Scientist: A phenylalanine sits among the strands of this site, with acidic loops nearby. The target is the internalin-like protein (LPXTG motif) Lmo0331 homolog from Winogradskyella, and the binder is a nanobody, numbered sequentially along its chain.

Target sequence: MKKLFYSVVTLLIIACSSDDSSSDNNPPPPSTTTITDTNFEQALIDLGYDDTLNGSVLTSSIELVIDLIIDDKNISDLSGIQDFKNLYTLSANENSISSINVSSNTKLKFIFLDENNLNTINVQNLPMLEKLSLSNNNITAINVNSITTLQQLMIDGNTISQLNASTNTSLNILDTRNNNLSCIEVSSDQLSNIPSGWNKDDTTTYNTNCN

Starting nanobody: EVQLQASGGGLVQAGGSLRLSCAASGRNISNYAMAWFRQAPGKEREFVTAINWGGDSTSYTDSVKGRFTISRDNAKNTVYLEMNSLKPEDTAVYYCATGRPSYYSYSSNPDKYKYWGQGTQVTVSS

Modelled complex:
């Protein structure tokens, strides 16, 4: 049983004490977020954010969630994630996710999506992003140019053919191994002092112009 | 995948110190929790200490609190165990372990760790 009707009952009790007025103060039904993947909804139930497997969750139950850890839950579709407005950490490693839209999750600092089936992810609307882990997906390209706060990028075990890290001046951990990557574009300052935490295949070069 | 190489063990007198290292290869482990377990002769493998992926949270079994310190250097892909005030009861093979690729929190449960080092022997004489 969702707890929403207790808040409504409190408000109605106040209205009832005003007596004779016939004004109807029935509040609208609470907002819900559709959760189309039953494994995703089951993970929310297991975390205590939802109570029944009915294809939805009260939006008020998930909108204040800071950390969502749903690794290894056999999830294929994270639709509903857009309503986790206060999310700082999303971890959904070892699932079967082929696409995800995090454009509404603008407070994200940490994204862990290792071992999924992603071809791409758009992170350009995530100004606070510090760590992005996408190891062992099917990523063919990724654009991190706008993410000047990015400190860690794990993209090893993908099919990336190009990467531009020239604007990521805070990037101190980078793993690009096991890709088809011939060149990583970097700034001249980065080229002069490649961070020790950067890893690439021997066949990959750093260059200020990879064109 | 991930391969872990533990080193730094040896023979030391009671009250002495040792520093263990666990170097990872194959993948960068900076988004993984790391742990040390130990196994004394004839005993079950037991949890010693763990550190989360960011290095800002640690846990210690009671018998080592205040004497052992875990740390990590993610740029070197390595975890350390500083052991001070060693006792004969600390004699064991020490194993480093890291969680599943997708797991960023630590656990005292050995079944939560996918990758294990071969161990390094620590012997504390009285």
């Amino acid at each position: 049983m969702k707890k929403l009707f207790y808040s409504v009952v409190t408000l109605l009790i106040i209205a009832c004490s005003s007596d004779d007025s016939s004004s109807d103060n029935n509040p609208p039904p609470p907002s819900t977020t559709t959760i189309t993947d039953t494994n995703f909804e089951q993970a929310l139930i297991d975390l205590g954010y939802d109570d029944t497997l009915n294809g939805s969750v009260l939006t008020s139950s998930i909108e204040l969630v800071i950390d969502l850890i749903i690794d290894d839950k056999n999830i294929s579709d994270l639709s509903g994630i857009q309503d986790f407005k206060n999310l700082y950490t999303l971890s959904a490693n070892e699932n079967s996710i082929s696409s995800i839209n995090v454009s509404s999750n603008t407070k994200l600092k940490f994204i862990f999506l290792d071992e999924n089936n992603l071809n791409t992810i758009n992170v350009q609307n995530l100004p606070m992003l510090e760590k992005l882990s996408l190891s062992n997906n099917n990523i063919t390209a990724i654009n991190v140019n706008s993410i000047t706060t990015l400190q860690q990028l794990m993209i090893d075990g993908n099919t990336i053919s190009q990467l531009n890290a020239s604007t990521n001046t805070s990037l101190n951990i980078l793993d690009t191994r096991n890709n088809n990557l011939s060149c990583i574009e970097v700034s001249s300052d980065q080229l002069s002092n490649i961070p020790s935490g950067w890893n690439k295949d021997d066949t990959t070069t750093y260059n200020t112009n990879c064109n | 995948e991930v391969q872990l190489q533990a080193s730094g063990g040896g023979l030391v007198q009671a009250g002495g110190s040792l520093r263990l290292s666990c170097a990872a290869s194959g993948r960068n482990i900076s988004n993984y929790a790391m742990a040390w377990f130990r196994q004394a002769p004839g005993k079950e493998r037991e949890f010693v200490t763990a550190i989360n992926w960011g290095g800002d949270s640690t846990s210690y079994t009671d018998s080592v609190k205040g004497r052992f310190t875990i740390s990590r250097d993610n740029a070197k892909n390595t975890v350390y165990l500083e052991m001070n005030s060693l006792k004969p009861e600390d004699t064991a093979v020490y194993y480093c372990a890291t969680g599943r690729p997708s797991y960023y929190s630590y656990s005292s449960n050995p079944d939560k760790y996918k990758y294990w080092g071969q161990g390094t022997q620590v012997t504390v004489s009285s």

Colleague: Every structure and outcome here is computed, and none has been measured.

Scientist: What does N28I do in the nanobody's CDR1?

Colleague: It is predicted to be deleterious. A polar amide becomes a branched hydrocarbon, but neither the start nor this design docks reliably, so no contact explains the loss. The start remains the current lead.

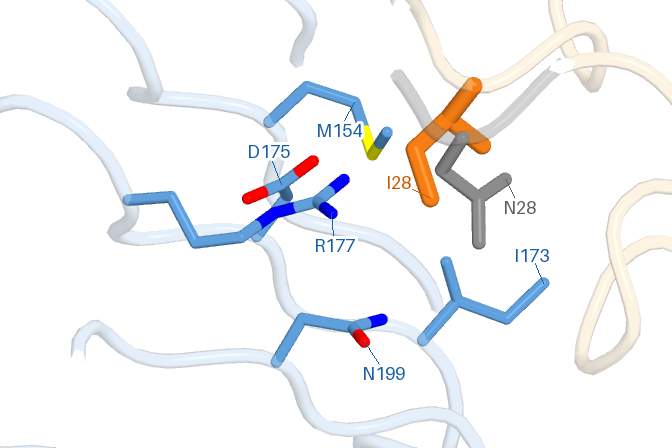
N28I, with the old side chain gray, the new one orange, and target residues including M154 and I173 blue. In every panel, a dashed line is a polar contact in that particular model; the text follows the consensus of the predictions, so the two can differ.

Scientist: And N31P, in the same loop?

Colleague: Predicted affinity is lower. Proline restricts the backbone and removes its amide hydrogen, which might distort CDR1, though there is no dependable pose to check.

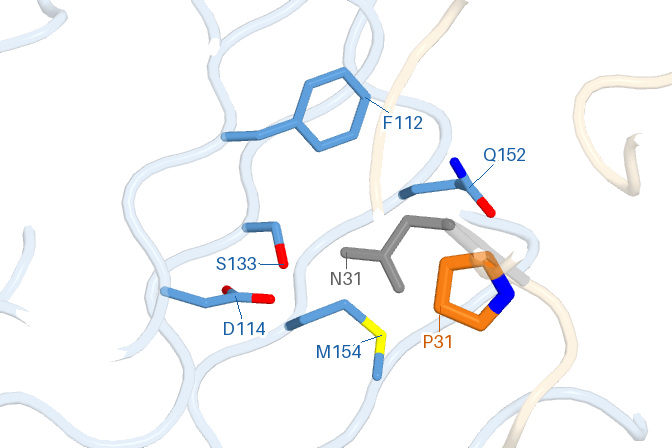
N31P, with target residues including F112, D114 and S133.

Scientist: How does S30E fare?

Colleague: Computed binding goes down. A small hydroxyl side chain in CDR1 becomes a longer, negatively charged one, and the nanobody's placement stays uncertain.

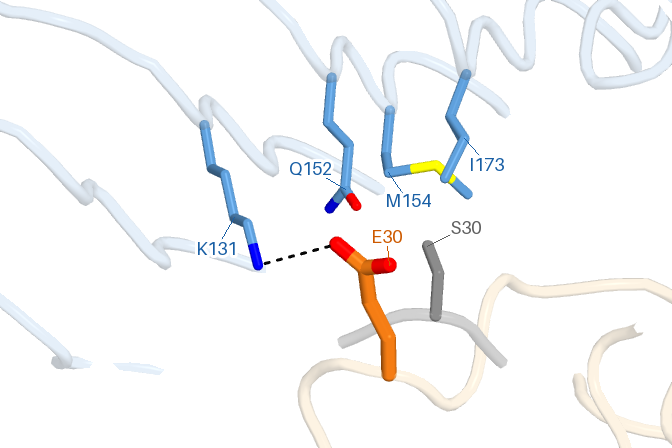
S30E, with target K131, Q152, M154 and I173.

Scientist: What about S30T?

Colleague: It is predicted to destabilize the complex. Threonine keeps the hydroxyl and adds a methyl branch, so the hydroxyl alone seems insufficient to replace serine.

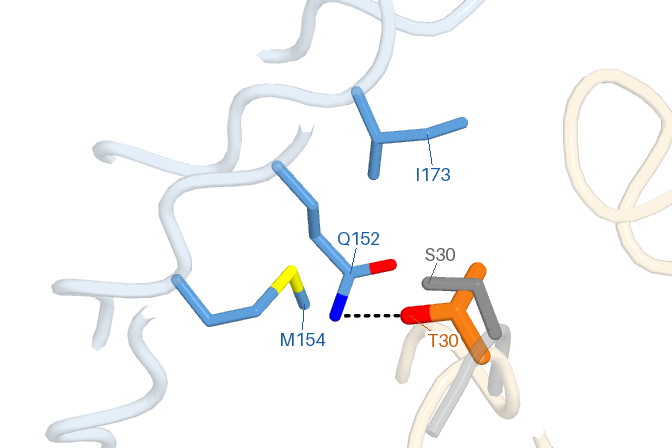
S30T, with target Q152, M154 and I173.

Scientist: And S30N?

Colleague: This too is predicted to be deleterious. All three replacements are larger than serine, which suggests a size preference, but none yields a trustworthy interface to confirm it.

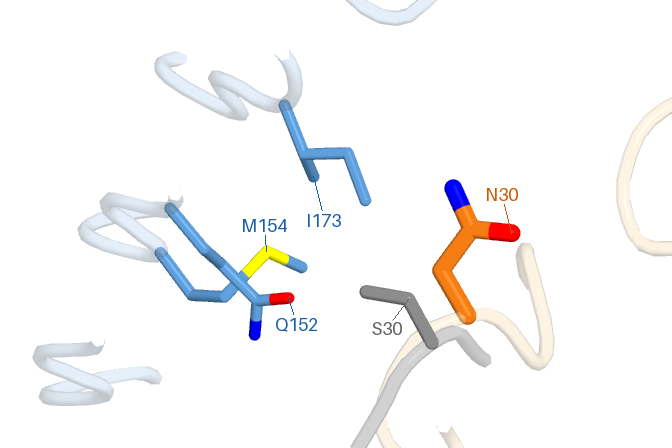
S30N, with target Q152, M154 and I173.

Scientist: What happens with R27S, also in CDR1?

Colleague: Predicted affinity falls below that of the start. Losing a positive charge could matter against such an acidic target, although that is an inference from sequence alone.

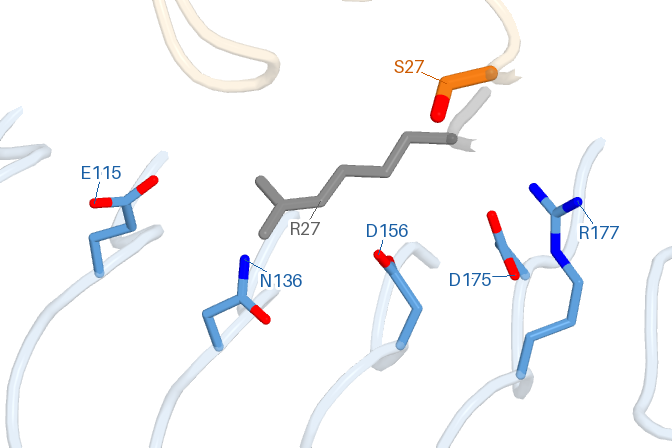
R27S, with target residues including E115, N136 and D156.

Scientist: And R27Y?

Colleague: Computed binding drops. Tyrosine retains bulk but, like serine, lacks the charge. That fits the same idea, with the docking still unresolved.

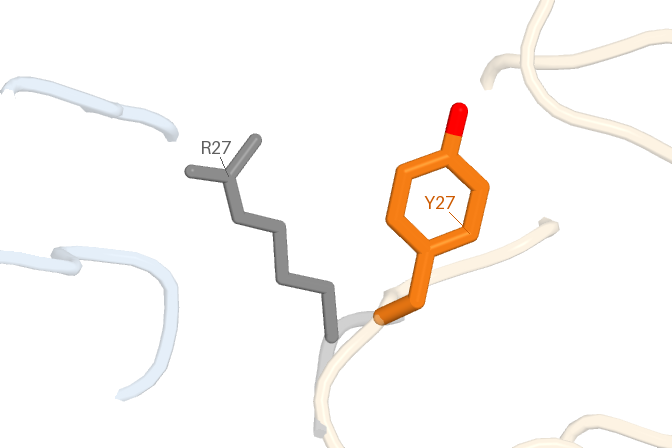
R27Y, with the old binder laid onto the new pose and no target residue close enough to draw.

Scientist: What does R100E do in CDR3?

Colleague: It is predicted to destabilize the complex. Reversing the charge might bring repulsion from the target's carboxylates, but no specific partner can be assigned.

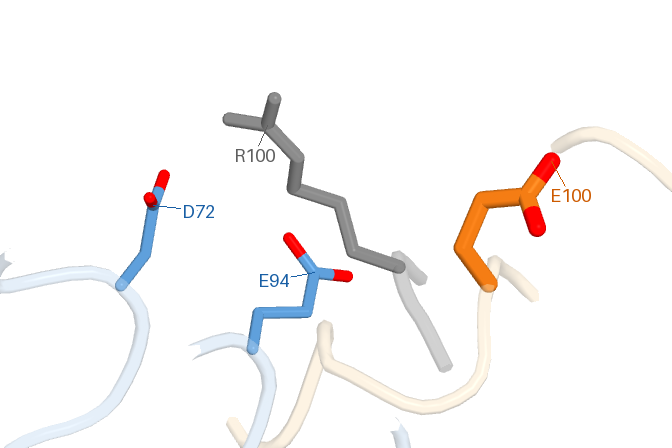
R100E, with target D72 and E94.

Scientist: How about N31G in CDR1?

Colleague: Predicted affinity is lower. Glycine loosens the backbone where proline stiffens it, and both lose, so the missing asparagine side chain may be the common cause.

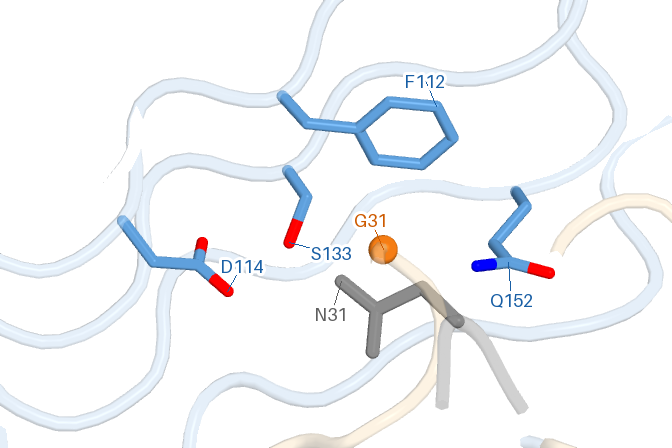
N31G, with target F112, D114, S133 and Q152.

Scientist: And N28V?

Colleague: The mutation is predicted to be deleterious. Valine, like isoleucine, branches close to the backbone and may suit this loop less well than asparagine. There are no reliable contacts to consult.

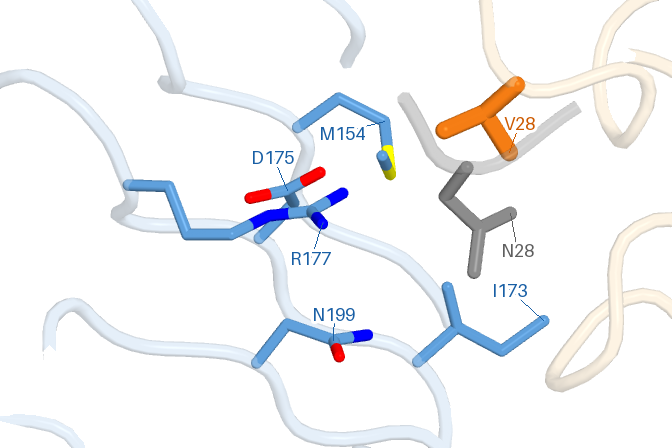
N28V, with target residues including M154, I173 and D175.

Scientist: What comes of S30D?

Colleague: Computed binding goes down. Aspartate carries glutamate's charge on a shorter arm but is still larger than serine, and the pose remains unsettled. The start is still the current lead.

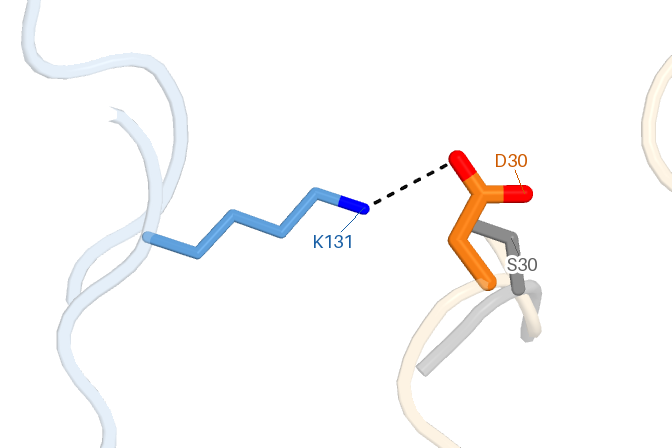
S30D, with the old binder laid onto the new pose and target K131 drawn.

Scientist: What does A33N do in CDR1?

Colleague: It is predicted to stabilize the complex greatly, and this design becomes the current lead. The nanobody now takes a defined position on the target, yet its new N33 makes no consistent contact there, so direct contacts don't explain the gain. Replacing a methyl with an amide-bearing side chain might help organize the binding loops.

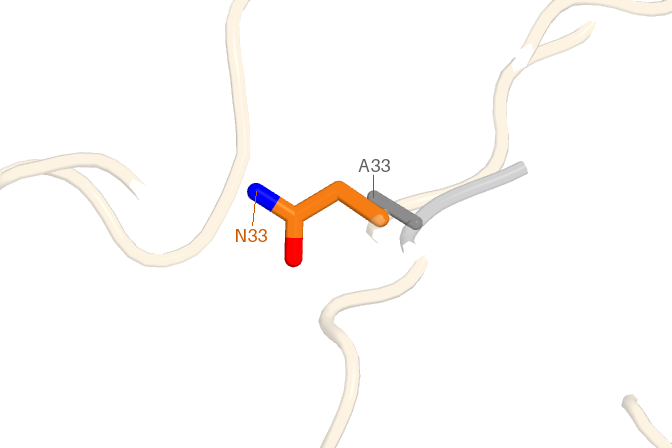
A33N, with no target residue close enough to draw.

Scientist: With A33N carried forward, how does Y103H fare in CDR3?

Colleague: Predicted affinity is much lower. In the current lead, the nanobody's Y103 rests against L47 in a target helix, whereas with histidine the defined pose is lost. A smaller, more polar ring probably covers that leucine poorly.

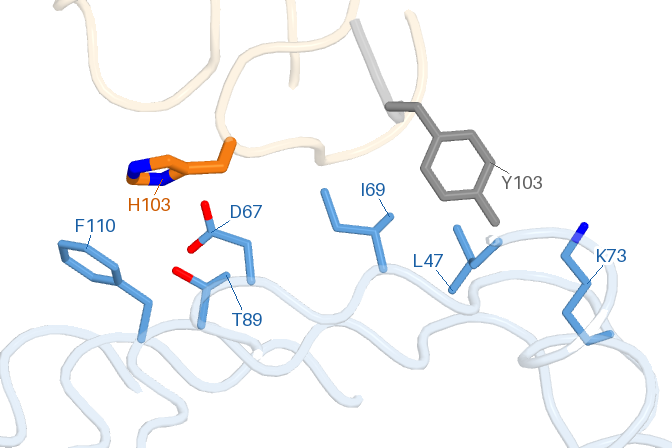
Y103H, with the variant laid onto the earlier design's pose and target residues including L47, D67 and I69.

Scientist: And R100Y?

Colleague: It is predicted to be strongly deleterious. The nanobody's R100 lies against target N93 and forms salt bridges with target E94, D114 and E115. Tyrosine can donate a hydrogen bond but cannot balance that cluster of negative charges, which is likely why the design no longer docks convincingly.

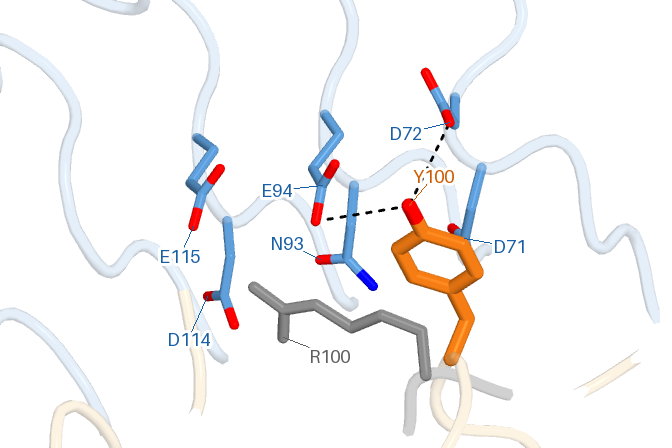
R100Y, with target residues including N93, E94, D114 and E115.

Scientist: What about N28A?

Colleague: Computed binding falls sharply. The nanobody's N28 sits against target M154, and with alanine the placement becomes uncertain. Isoleucine and valine could offer packing and also lose, albeit from the start, so the polar amide or asparagine's backbone preferences may matter as well as the contact.

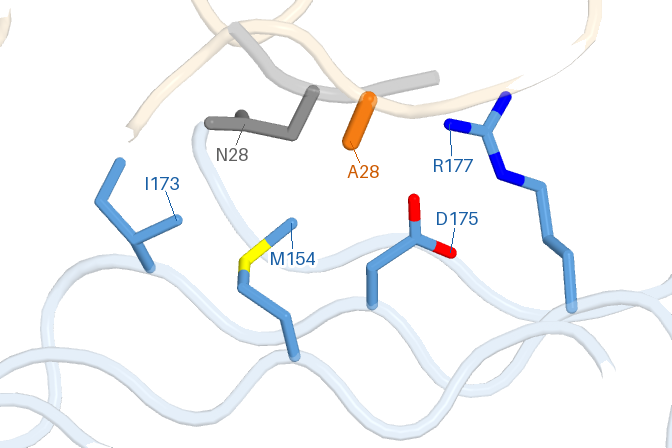
N28A, with target M154, I173, D175 and R177.

Scientist: How does R100I compare with the current lead?

Colleague: It is predicted to destabilize the complex severely. A hydrocarbon cannot replace arginine's salt bridges to the target's acidic loops, and no reliable pose remains. Acidic, aromatic and aliphatic replacements all lose, which points to a need for a long, positive side chain.

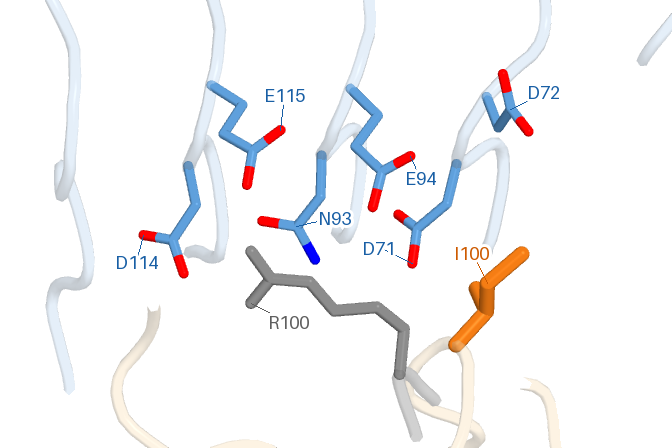
R100I, with target residues including E94, D114 and E115.

Scientist: And S107A in CDR3?

Colleague: Predicted affinity is much higher, making this design, with both A33N and S107A, the current lead. Neither serine nor alanine here touches the target consistently, but the nanobody's P101 gains a contact with target S91. Removing the hydroxyl may let CDR3 settle differently, an indirect effect that the contacts only suggest.

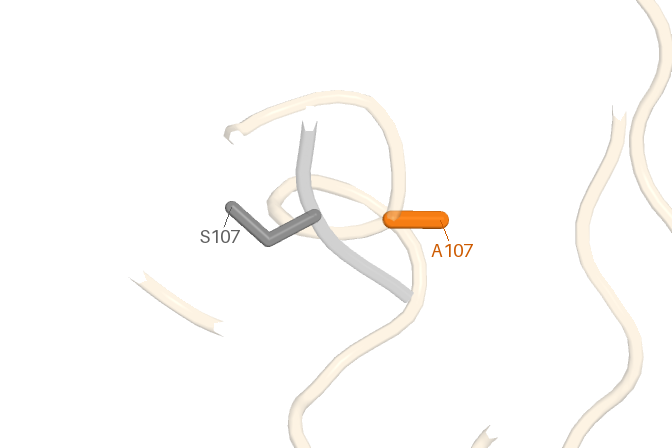
S107A, with no target residue close enough to draw.

Scientist: What does S30R do on that background?

Colleague: Computed binding goes down steeply, and the current lead stands. The nanobody's S30 hydrogen-bonds to target Q152, while the arginine design has no dependable placement. A long side chain probably cannot reproduce that close bond, in keeping with the losses for every other larger residue tried here.

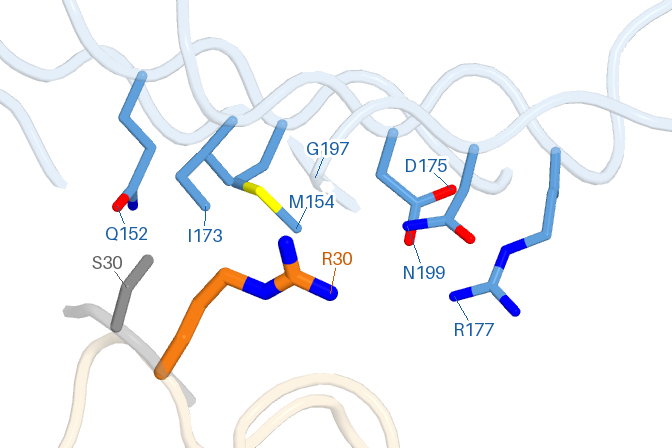
S30R, with target residues including Q152, M154 and I173.

Scientist: Which design is best overall?

Colleague: The one carrying A33N and S107A. Its predicted affinity is far higher than the start's, and its interface is modelled with confidence.

Final nanobody: EVQLQASGGGLVQAGGSLRLSCAASGRNISNYNMAWFRQAPGKEREFVTAINWGGDSTSYTDSVKGRFTISRDNAKNTVYLEMNSLKPEDTAVYYCATGRPSYYSYASNPDKYKYWGQGTQVTVSS

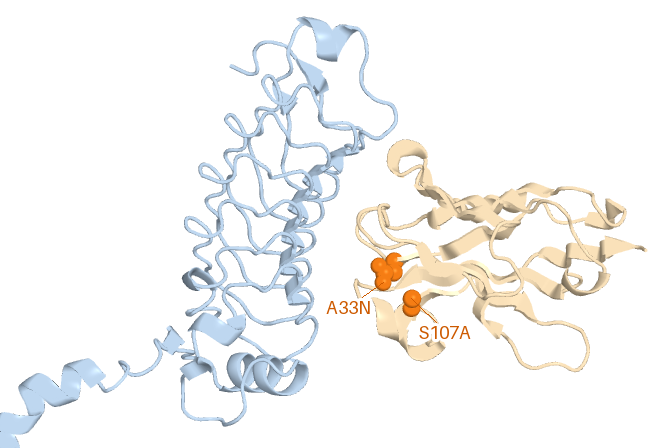
The whole final complex, with the target pale blue, the binder pale orange, and the A33N and S107A side chains as orange spheres.

Scientist: So what does this target want from a binder?

Colleague: The predictions favor positive charge against its acidic loops, with the nanobody's R100 bridging target E94, D114 and E115, and its R27 also pairing with target E115.

They also favor rings across the target's strands. The nanobody's W53 covers target T89, F110 and the phenylalanine F112, while its P101 meets target I69, S91 and F112. Its Y103 lies against target L47 and I69 and hydrogen-bonds to the backbone of target D67 and I69. The case for W53 and P101 rests on contacts alone, as does that for framework N74 against target I173.

In CDR1, small polar side chains are preferred. The nanobody's S30 bonds to target Q152, and its N31 bonds to target S133 while touching target F112. Asparagine at binder position 33 and alanine at 107 bring large predicted gains, apparently indirectly.

On the binder, the predictions argue against removing either arginine's charge, enlarging S30, putting histidine at 103, putting proline or glycine at 31, or replacing N28 with an aliphatic residue.